The target is a winged helix-turn-helix domain-containing protein from Clostridia, or one domain of it: MAEIEERTLPLEKIECADLKILLPEKMIYRNGQEIPLNRHEFDTLVYLARHPGWVQSKEQIYEAVWTEEVADYENAVMWCISQLRKKLEPDPDRLQYIHTVKGVGYKFENRSEE

The starting binder is an antibody Fv: VH: DVQLQESGPSLVKPSQTLSLTCSVTGDSITSSAWSWIRKFPGNRLEYMGYVYNSRAIFYNPSLKSRISITRDTSKNQYYLDLNSVTTEDTATYYCANYPLGYWGQGTLVTVSA VL: DIVLTQSPATLSVTPGNSVSLSCRASQSVRINLHWYQQKSHESPRLLIKYAKKRASGIPSRFRGRGRGTRFRLSINSVETEDFGMYFCQQSDESLLTFGGGTKLEIK

Computed backbone of the complex, before any changes:
């Protein structure tokens, strides 16, 4: 029986199944292999992964991650999520980490099959 | 295999609009973001921007008042329009995919009276 | 803007010798640093992606290394076909930027 504990210390890393995110170093590994994320992709992943199971709207992601103005933030976020999935998800037909909640937004949730 | 080919005029007069076309073969234009880059005399490369779809566009801030990048999915082409050109816009213009793995041959555009 | 500074501007080498080219970024680009070769009248050719991964068809004498702000491209046993311009380019932000280039020329 797992307990959820609130931590008061800054996170140094996030580990979830085969992903390892090193927060101070701004690195991410999948099965020990470094995944090349750009700044928006890395910050989006961390934002979602720090709030696992929480649905974040495109606007929330944009406000948390983009420091510059863009013409159409919804499409910028969609493109960013598409690149994240391409780089992180082992099966595009069976997402393991980054999920869409239709009409609401995106969330990070490990749905390991076995 | 993905191939890109630039086309358009090689000579443009100052104050006019420089317009170029990139024809993409070997992939659908909807599958990626597509870029324009230029190389000035003296070997300086400048990233101009990309288009992902009609609304997801990025422009180099130094060009944002003059540049437009658009696409036509029915022709599998994307376009560069650069308004109000001067002789300082003389360069070789390249189209490329994002993140710049495939490049066109480049087309030299001279801005001269 | 992320500024990439390449050094030296020109590097003269006798074929068969080895060289190393530098690229320094004004801020960390993680591993999002790529190397291109451009010969006269040709388009840029991708050599190394993501700091150290050779692109398809690139000979093993080309080797990239680095992360963060300091990167190098090594060419072991330079061949006559290797002379030309070399550029680094970062993709850590939407505004992609290029270094000023290193000209590799015959000594």
């Amino acid at each position: 029986m797992a307990e959820i504990e609130e931590r008061t210390l800054p996170l140094e890393k996030i580990e979830c199944a085969d992903l390892k995110i090193l927060l101070p170093e701004k690195m991410i590994y999948r099965n020990g292999q470094e995944i090349p994320l750009n700044r928006h992709e890395f910050d989006t992943l961390v934002y979602l992964a720090r709030h696992p199971g929480w649905v974040q709207s495109k606007e929330q992601i944009y406000e948390a991650v983009w420091t510059e103005e863009v013409a159409d933030y919804e499409n910028a976020v969609m493109w960013c999520i598409s690149q994240l999935r391409k780089k992180l998800e082992p099966d595009p037909d069976r997402l393991q980490y980054i999920h869409t909640v239709k009409g609401v937004g995106y969330k990070f949730e490990n749905r390991s099959e076995e | 295999d993905v191939q890109l080919q630039e086309s358009g005029p090689s000579l443009v007069k100052p104050s006019q609009t420089l317009s170029l076309t990139c024809s993409v073969t070997g992939d659908s234009i909807t599958s990626s973001a597509w870029s324009w880059i230029r190389k000035f005399p003296g070997n300086r490369l400048e990233y101009m921007g990309y288009v992902y779809n009609s609304r997801a566009i990025f422009y180099n801030p130094s060009l944002k008042s003059r540049i437009s990048i658009t696409r036509d999915t029915s022709k599998n082409q994307y376009y560069l329009d650069l308004n109000s050109v001067t002789t300082e816009d003389t360069a070789t213009y390249y189209c490329a995919n994002y993140p710049l793995g495939y490049w066109g041959q480049g087309t030299l555009v001279t801005v001269s009276a | 803007d992320i500024v990439l500074t390449q050094s030296p501007a020109t590097l003269s080498v006798t074929p068969g010798n080895s060289v190393s080219l530098s690229c320094r970024a004004s801020q960390s680009v993680r591993i999002n640093l790529h190397w291109y070769q451009q010969k006269s009248h040709e388009s840029p050719r991708l050599l190394i992606k993501y700091a150290k991964k050779r692109a398809s068809g690139i000979p093993s004498r080309f080797r990239g290394r680095g992360r963060g702000t300091r990167f190098r491209l090594s060419i072991n046993s330079v061949e006559t076909e290797d002379f030309g311009m070399y550029f680094c380019q970062q993709s850590d932000e939407s505004l992609l930027t290029f270094g000023g280039g290193t000209k590799l020329e015959i000594k």

At the site, heavy A33 and Y52 rest against target W79, which lies in a helix. The light chain covers target K26 and M27 in a strand, E34, P36 and L37 in a loop, and helical R39. Numbering is sequential along each chain. All structures and binding effects here are computed, and none is measured. Each design is compared with its parent, the best design so far.

## Design 1

Heavy Y52T, in CDR-H2, gives a large predicted gain and becomes the parent. Both the aromatic tyrosine and the small, branched threonine lie against target W79, so the contacts do not explain the difference.

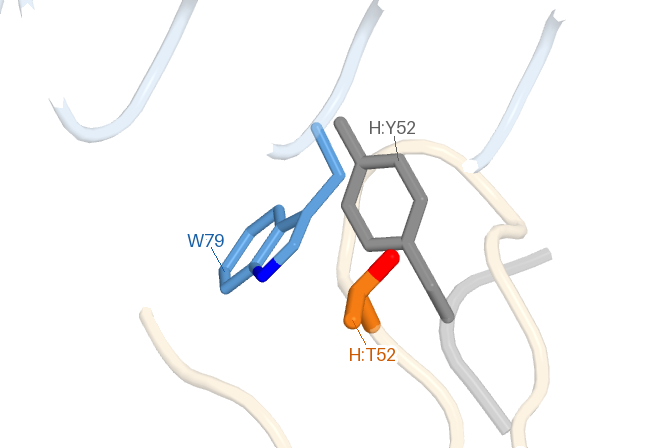
Heavy Y52T beside target W79, with the old side chain gray, the new one orange and the target blue. Here and below, any dashes link polar atoms that lie close in one sampled model; the description keeps to bonds found in a majority of the models.

## Design 2

Heavy N53I, also in CDR-H2, is predicted to bind far worse and is dropped. Asparagine touches target W79, whereas isoleucine finds no lasting partner. The binder shifts, and heavy A56 leaves target N75, suggesting that a branched, nonpolar side chain fits poorly here.

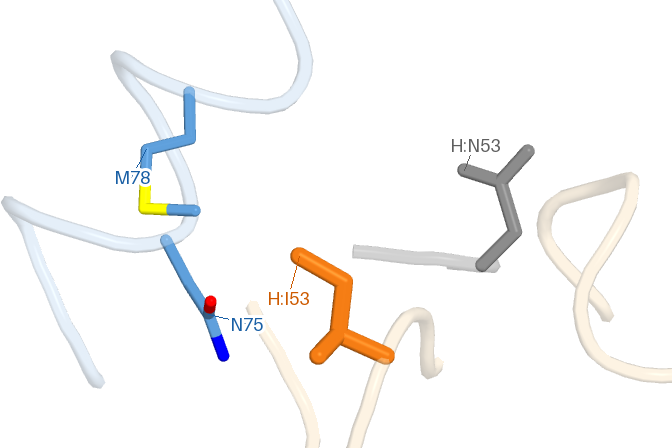
Heavy N53I near target N75 and M78, with the old binder laid onto the new pose.

## Design 3

Light D92T, in CDR-L3, is expected to hurt greatly, so the parent stands. Aspartate makes a backbone-to-backbone hydrogen bond with target R39, but the variant cannot be placed reliably. Threonine has the same backbone atoms, so aspartate's charge or its influence on loop shape may be what matters.

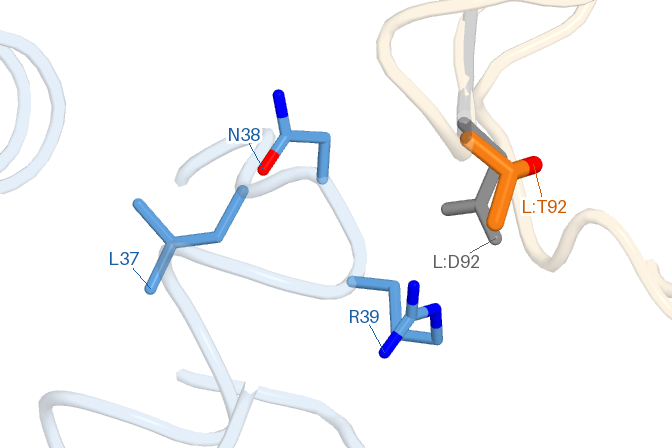
Light D92T laid onto the parent's pose, with target L37, N38 and R39.

## Design 4

With light E93K, predicted binding is much weaker, and the edit is discarded. This CDR-L3 glutamate forms a salt bridge with target R39. Lysine would bring two positive charges together, a plausible reason why the binder's placement becomes uncertain.

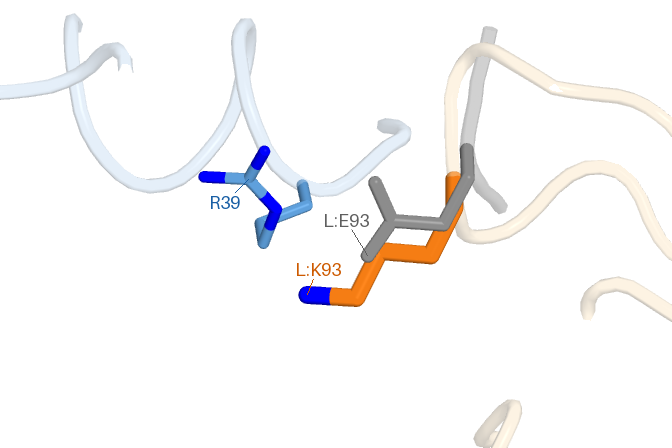
Light E93K beside target R39, overlaid on the parent's pose.

## Design 5

Heavy T52S, light N32S and light S94L together bring a large predicted loss, and none is kept. Heavy S52 still meets target W79, and light L94 sits against target H40, which serine only grazes. In CDR-L1, light N32 hydrogen-bonds to the backbone of target L37, while the shorter serine hardly reaches it. That lost bond may contribute, though no edit is isolated.

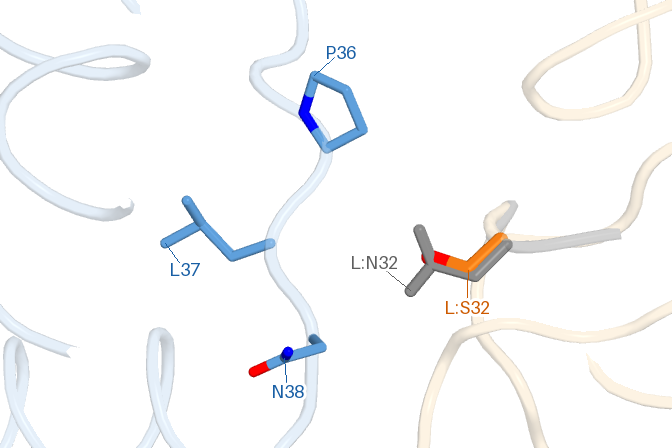
Light N32S with target P36, L37 and N38.

## Design 6

Heavy T52Y, heavy G101D and light L96F are together predicted to bind better, making this the parent. The restored tyrosine keeps target W79, reaches M78 and adds a backbone hydrogen bond to N75. Heavy Y50 now meets target W79, heavy N53 hydrogen-bonds to target N75, and heavy R55 forms a salt bridge with target D72. Heavy A56 loses target N75, and light R30 loses a hydrogen bond to target K26.

Heavy 101 in CDR-H3 and light 96 in CDR-L3 make no persistent target contact before or after. Since tyrosine fares worse than threonine without these two edits, they may act indirectly, perhaps by repositioning the loops.

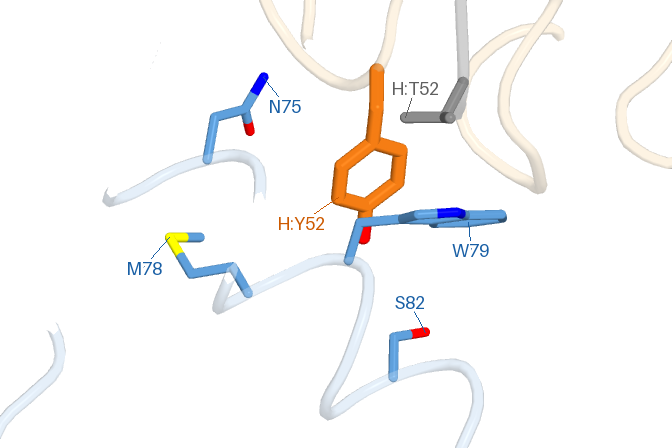
Heavy T52Y with target N75, M78, W79 and S82.

## Design 7

Combining heavy Y52H, heavy F58L and light E93W makes the Fv far less likely to bind, by the model, and the parent stays. No dependable arrangement emerges. Tryptophan cannot replace the salt bridge from light E93 to target R39, and histidine may cover target M78 and W79 less well than tyrosine. Heavy F58, in CDR-H2, has only marginal contacts to lose, with target E69 and A71.

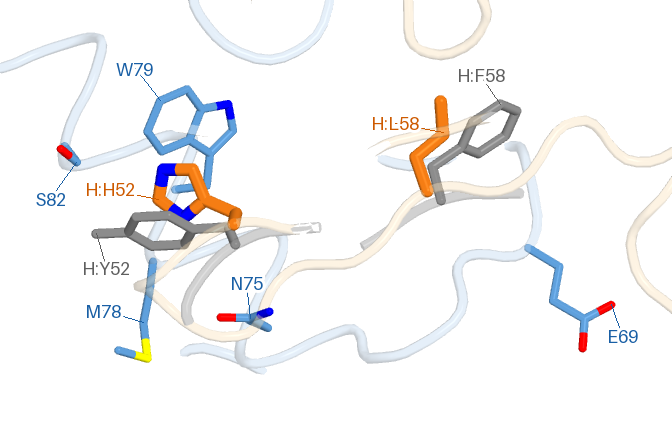
Heavy Y52H and F58L on the parent's pose, with target E69, N75, M78, W79 and S82.

## Design 8

Heavy Y52S with light R30D is predicted to bind far worse and is set aside. Serine lacks the ring that meets target M78 and W79. In CDR-L1, aspartate might seem a better neighbour for positive target K26, but it removes the long arginine side chain lying against that residue. The variant's position is unresolved, and either edit could be responsible.

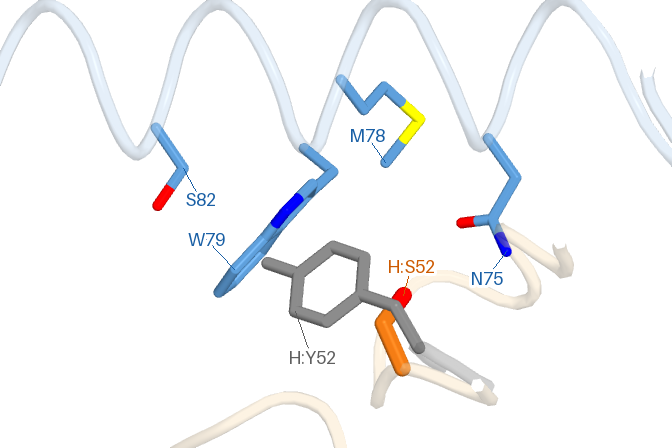
Heavy Y52S overlaid on the parent's pose, near target N75, M78, W79 and S82.

## Design 9

Heavy R55S, Y59H and Y98H produce a large predicted loss, leaving the parent unchanged. Heavy S55 touches target N75 but gives up the backbone hydrogen bond to it and the salt bridge to target D72. Heavy H59 loses target A71, and heavy H98, in CDR-H3, only brushes target W79, where tyrosine packs. Losses of both charge pairing and packing probably contribute.

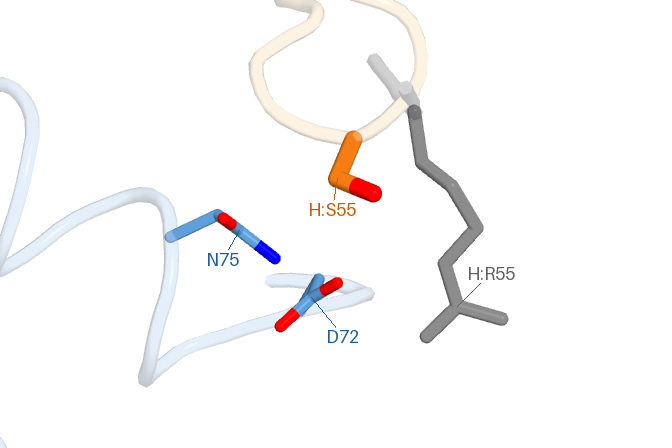
Heavy R55S with target D72 and N75.

## Design 10

Heavy S32N with heavy F58L is expected to help, and both edits carry forward. Heavy 32, in CDR-H1, skims target W79 either way, while leucine keeps a faint contact with target A71 and loses one with E69. These small changes do not explain the gain. Elsewhere, heavy R55 settles against target D72 and light R30 hydrogen-bonds to the backbone of target K26, no longer close to its charge, although light S94 loses a hydrogen bond to target E68.

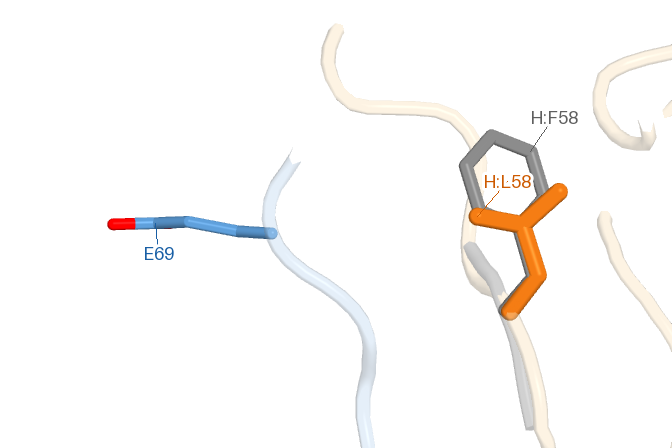
Heavy F58L beside target E69.

## Design 11

With heavy A33Y, light R30D and light D92Y, predicted binding is far weaker, and all are dropped. The original residues contact target W79, K26 and R39, respectively, but the variant has no trustworthy placement. The bulky tyrosines may crowd the interface, though their effects cannot be separated from the charge reversal.

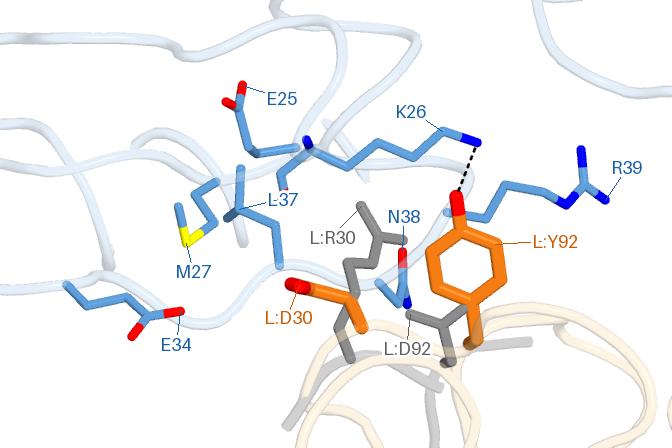
Light R30D and D92Y with target E25, K26, M27, E34, L37, N38 and R39.

## Design 12

Heavy I57T plus light D92L is expected to hurt severely, so the parent is retained. Heavy I57, in CDR-H2, pairs its backbone with target A71 and nestles against N75, A76 and W79. Threonine offers less nonpolar surface there, and leucine removes the negative charge near target R39. Either could explain why the model cannot seat this variant with confidence.

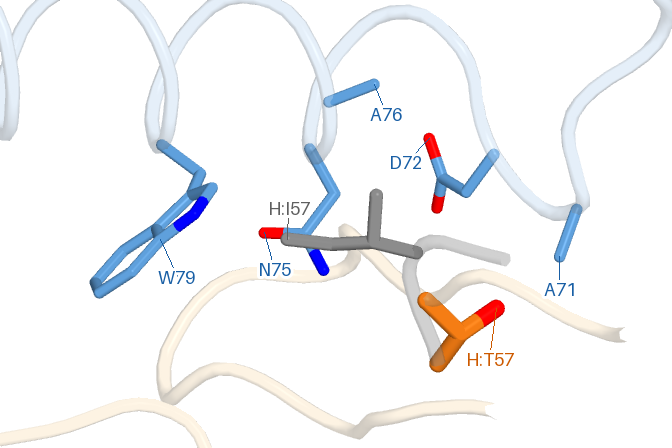
Heavy I57T on the parent's pose, with target A71, D72, N75, A76 and W79.

## Design 13

Light S94T, in CDR-L3, leaves predicted binding about the same and is not adopted. Serine grazes target H40 and E68, while threonine, with its extra methyl group, rests against H40. The closer contact apparently adds little.

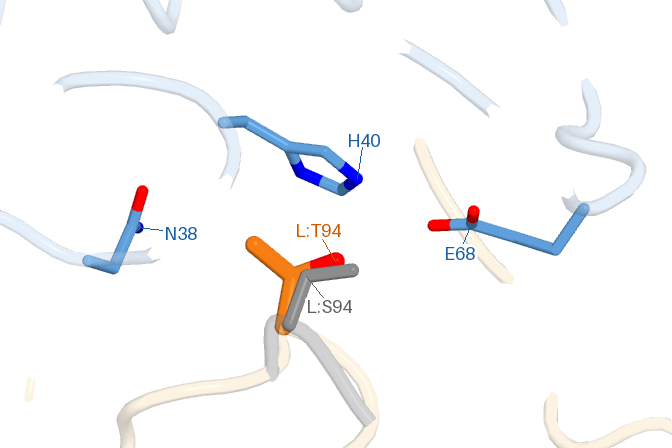
Light S94T with target N38, H40 and E68.

## Design 14

Heavy R55E with light E93A is predicted to bind worse and is not kept. Heavy E55 preserves the backbone hydrogen bond to target N75 but faces target D72 with a like charge. Light A93 still touches target R39 without a salt bridge. Light D92 takes up a bridge to target R39 and light S94 bonds to target E68, which may cushion the loss.

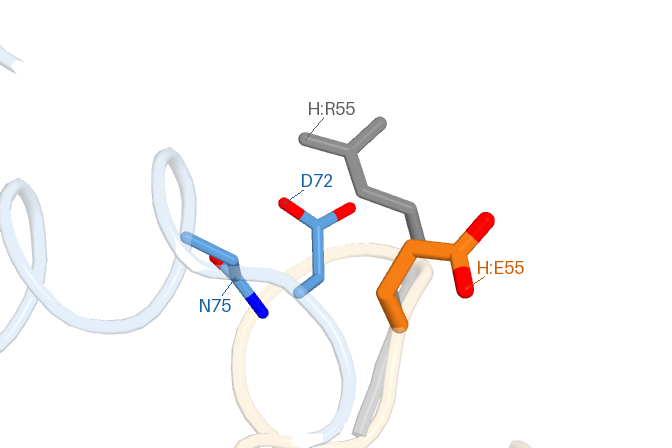
Heavy R55E with target D72 and N75.

## Design 15

The reversion heavy N32S makes no appreciable difference to predicted binding, and the parent stands. Both small polar residues only skim target W79. This suggests that the gain in design 10 comes mainly from heavy F58L.

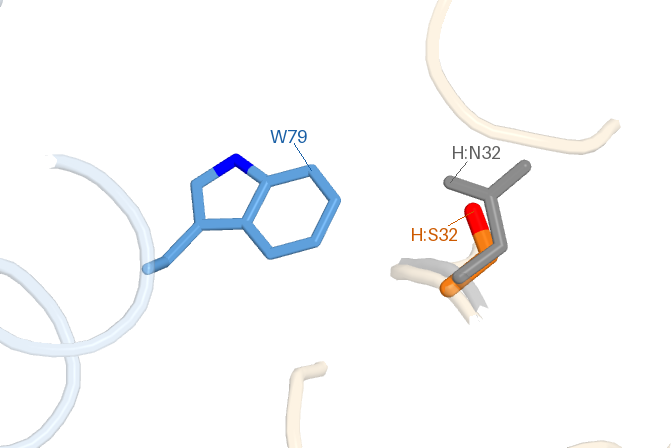
Heavy N32S beside target W79.

## The resulting binder and the target's preferences

Design 10 is the best overall: VH: DVQLQESGPSLVKPSQTLSLTCSVTGDSITSNAWSWIRKFPGNRLEYMGYVYNSRAILYNPSLKSRISITRDTSKNQYYLDLNSVTTEDTATYYCANYPLDYWGQGTLVTVSA VL: DIVLTQSPATLSVTPGNSVSLSCRASQSVRINLHWYQQKSHESPRLLIKYAKKRASGIPSRFRGRGRGTRFRLSINSVETEDFGMYFCQQSDESLFTFGGGTKLEIK

It differs from the start by heavy S32N, F58L and G101D and light L96F. It is predicted to bind far better, with a confidently modelled interface.

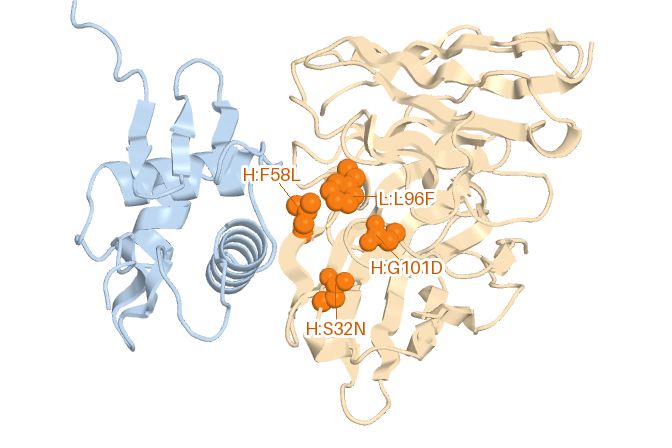
The final complex, with the target pale blue, the binder pale orange and side chains that differ from the start as orange spheres.

The predictions favor a nonpolar and aromatic surround for target W79, supplied by heavy A33, Y50, Y52, I57 and Y98. Heavy 52 depends on context: threonine is preferred in the starting background, while tyrosine serves alongside heavy D101 and light F96. Nearby, the model favors polar heavy N53 at target N75, positive heavy R55 opposite target D72, and leucine over phenylalanine at heavy 58.

On the light chain, the clearest predicted preference is for acidic D92 and E93 at target R39. Light R30 and N32 hydrogen-bond to the target backbone, light I31 and Y50 cover target P36, and light R67 pairs with target E34, though none of these is tested alone.

The predictions disfavor isoleucine at heavy 53, replacing light D92, and like charges facing target R39 or, less certainly, target D72. Combinations that shorten established contact residues also fare poorly. The favored binder keeps its main contact residues and changes those at the rim of the interface or behind it.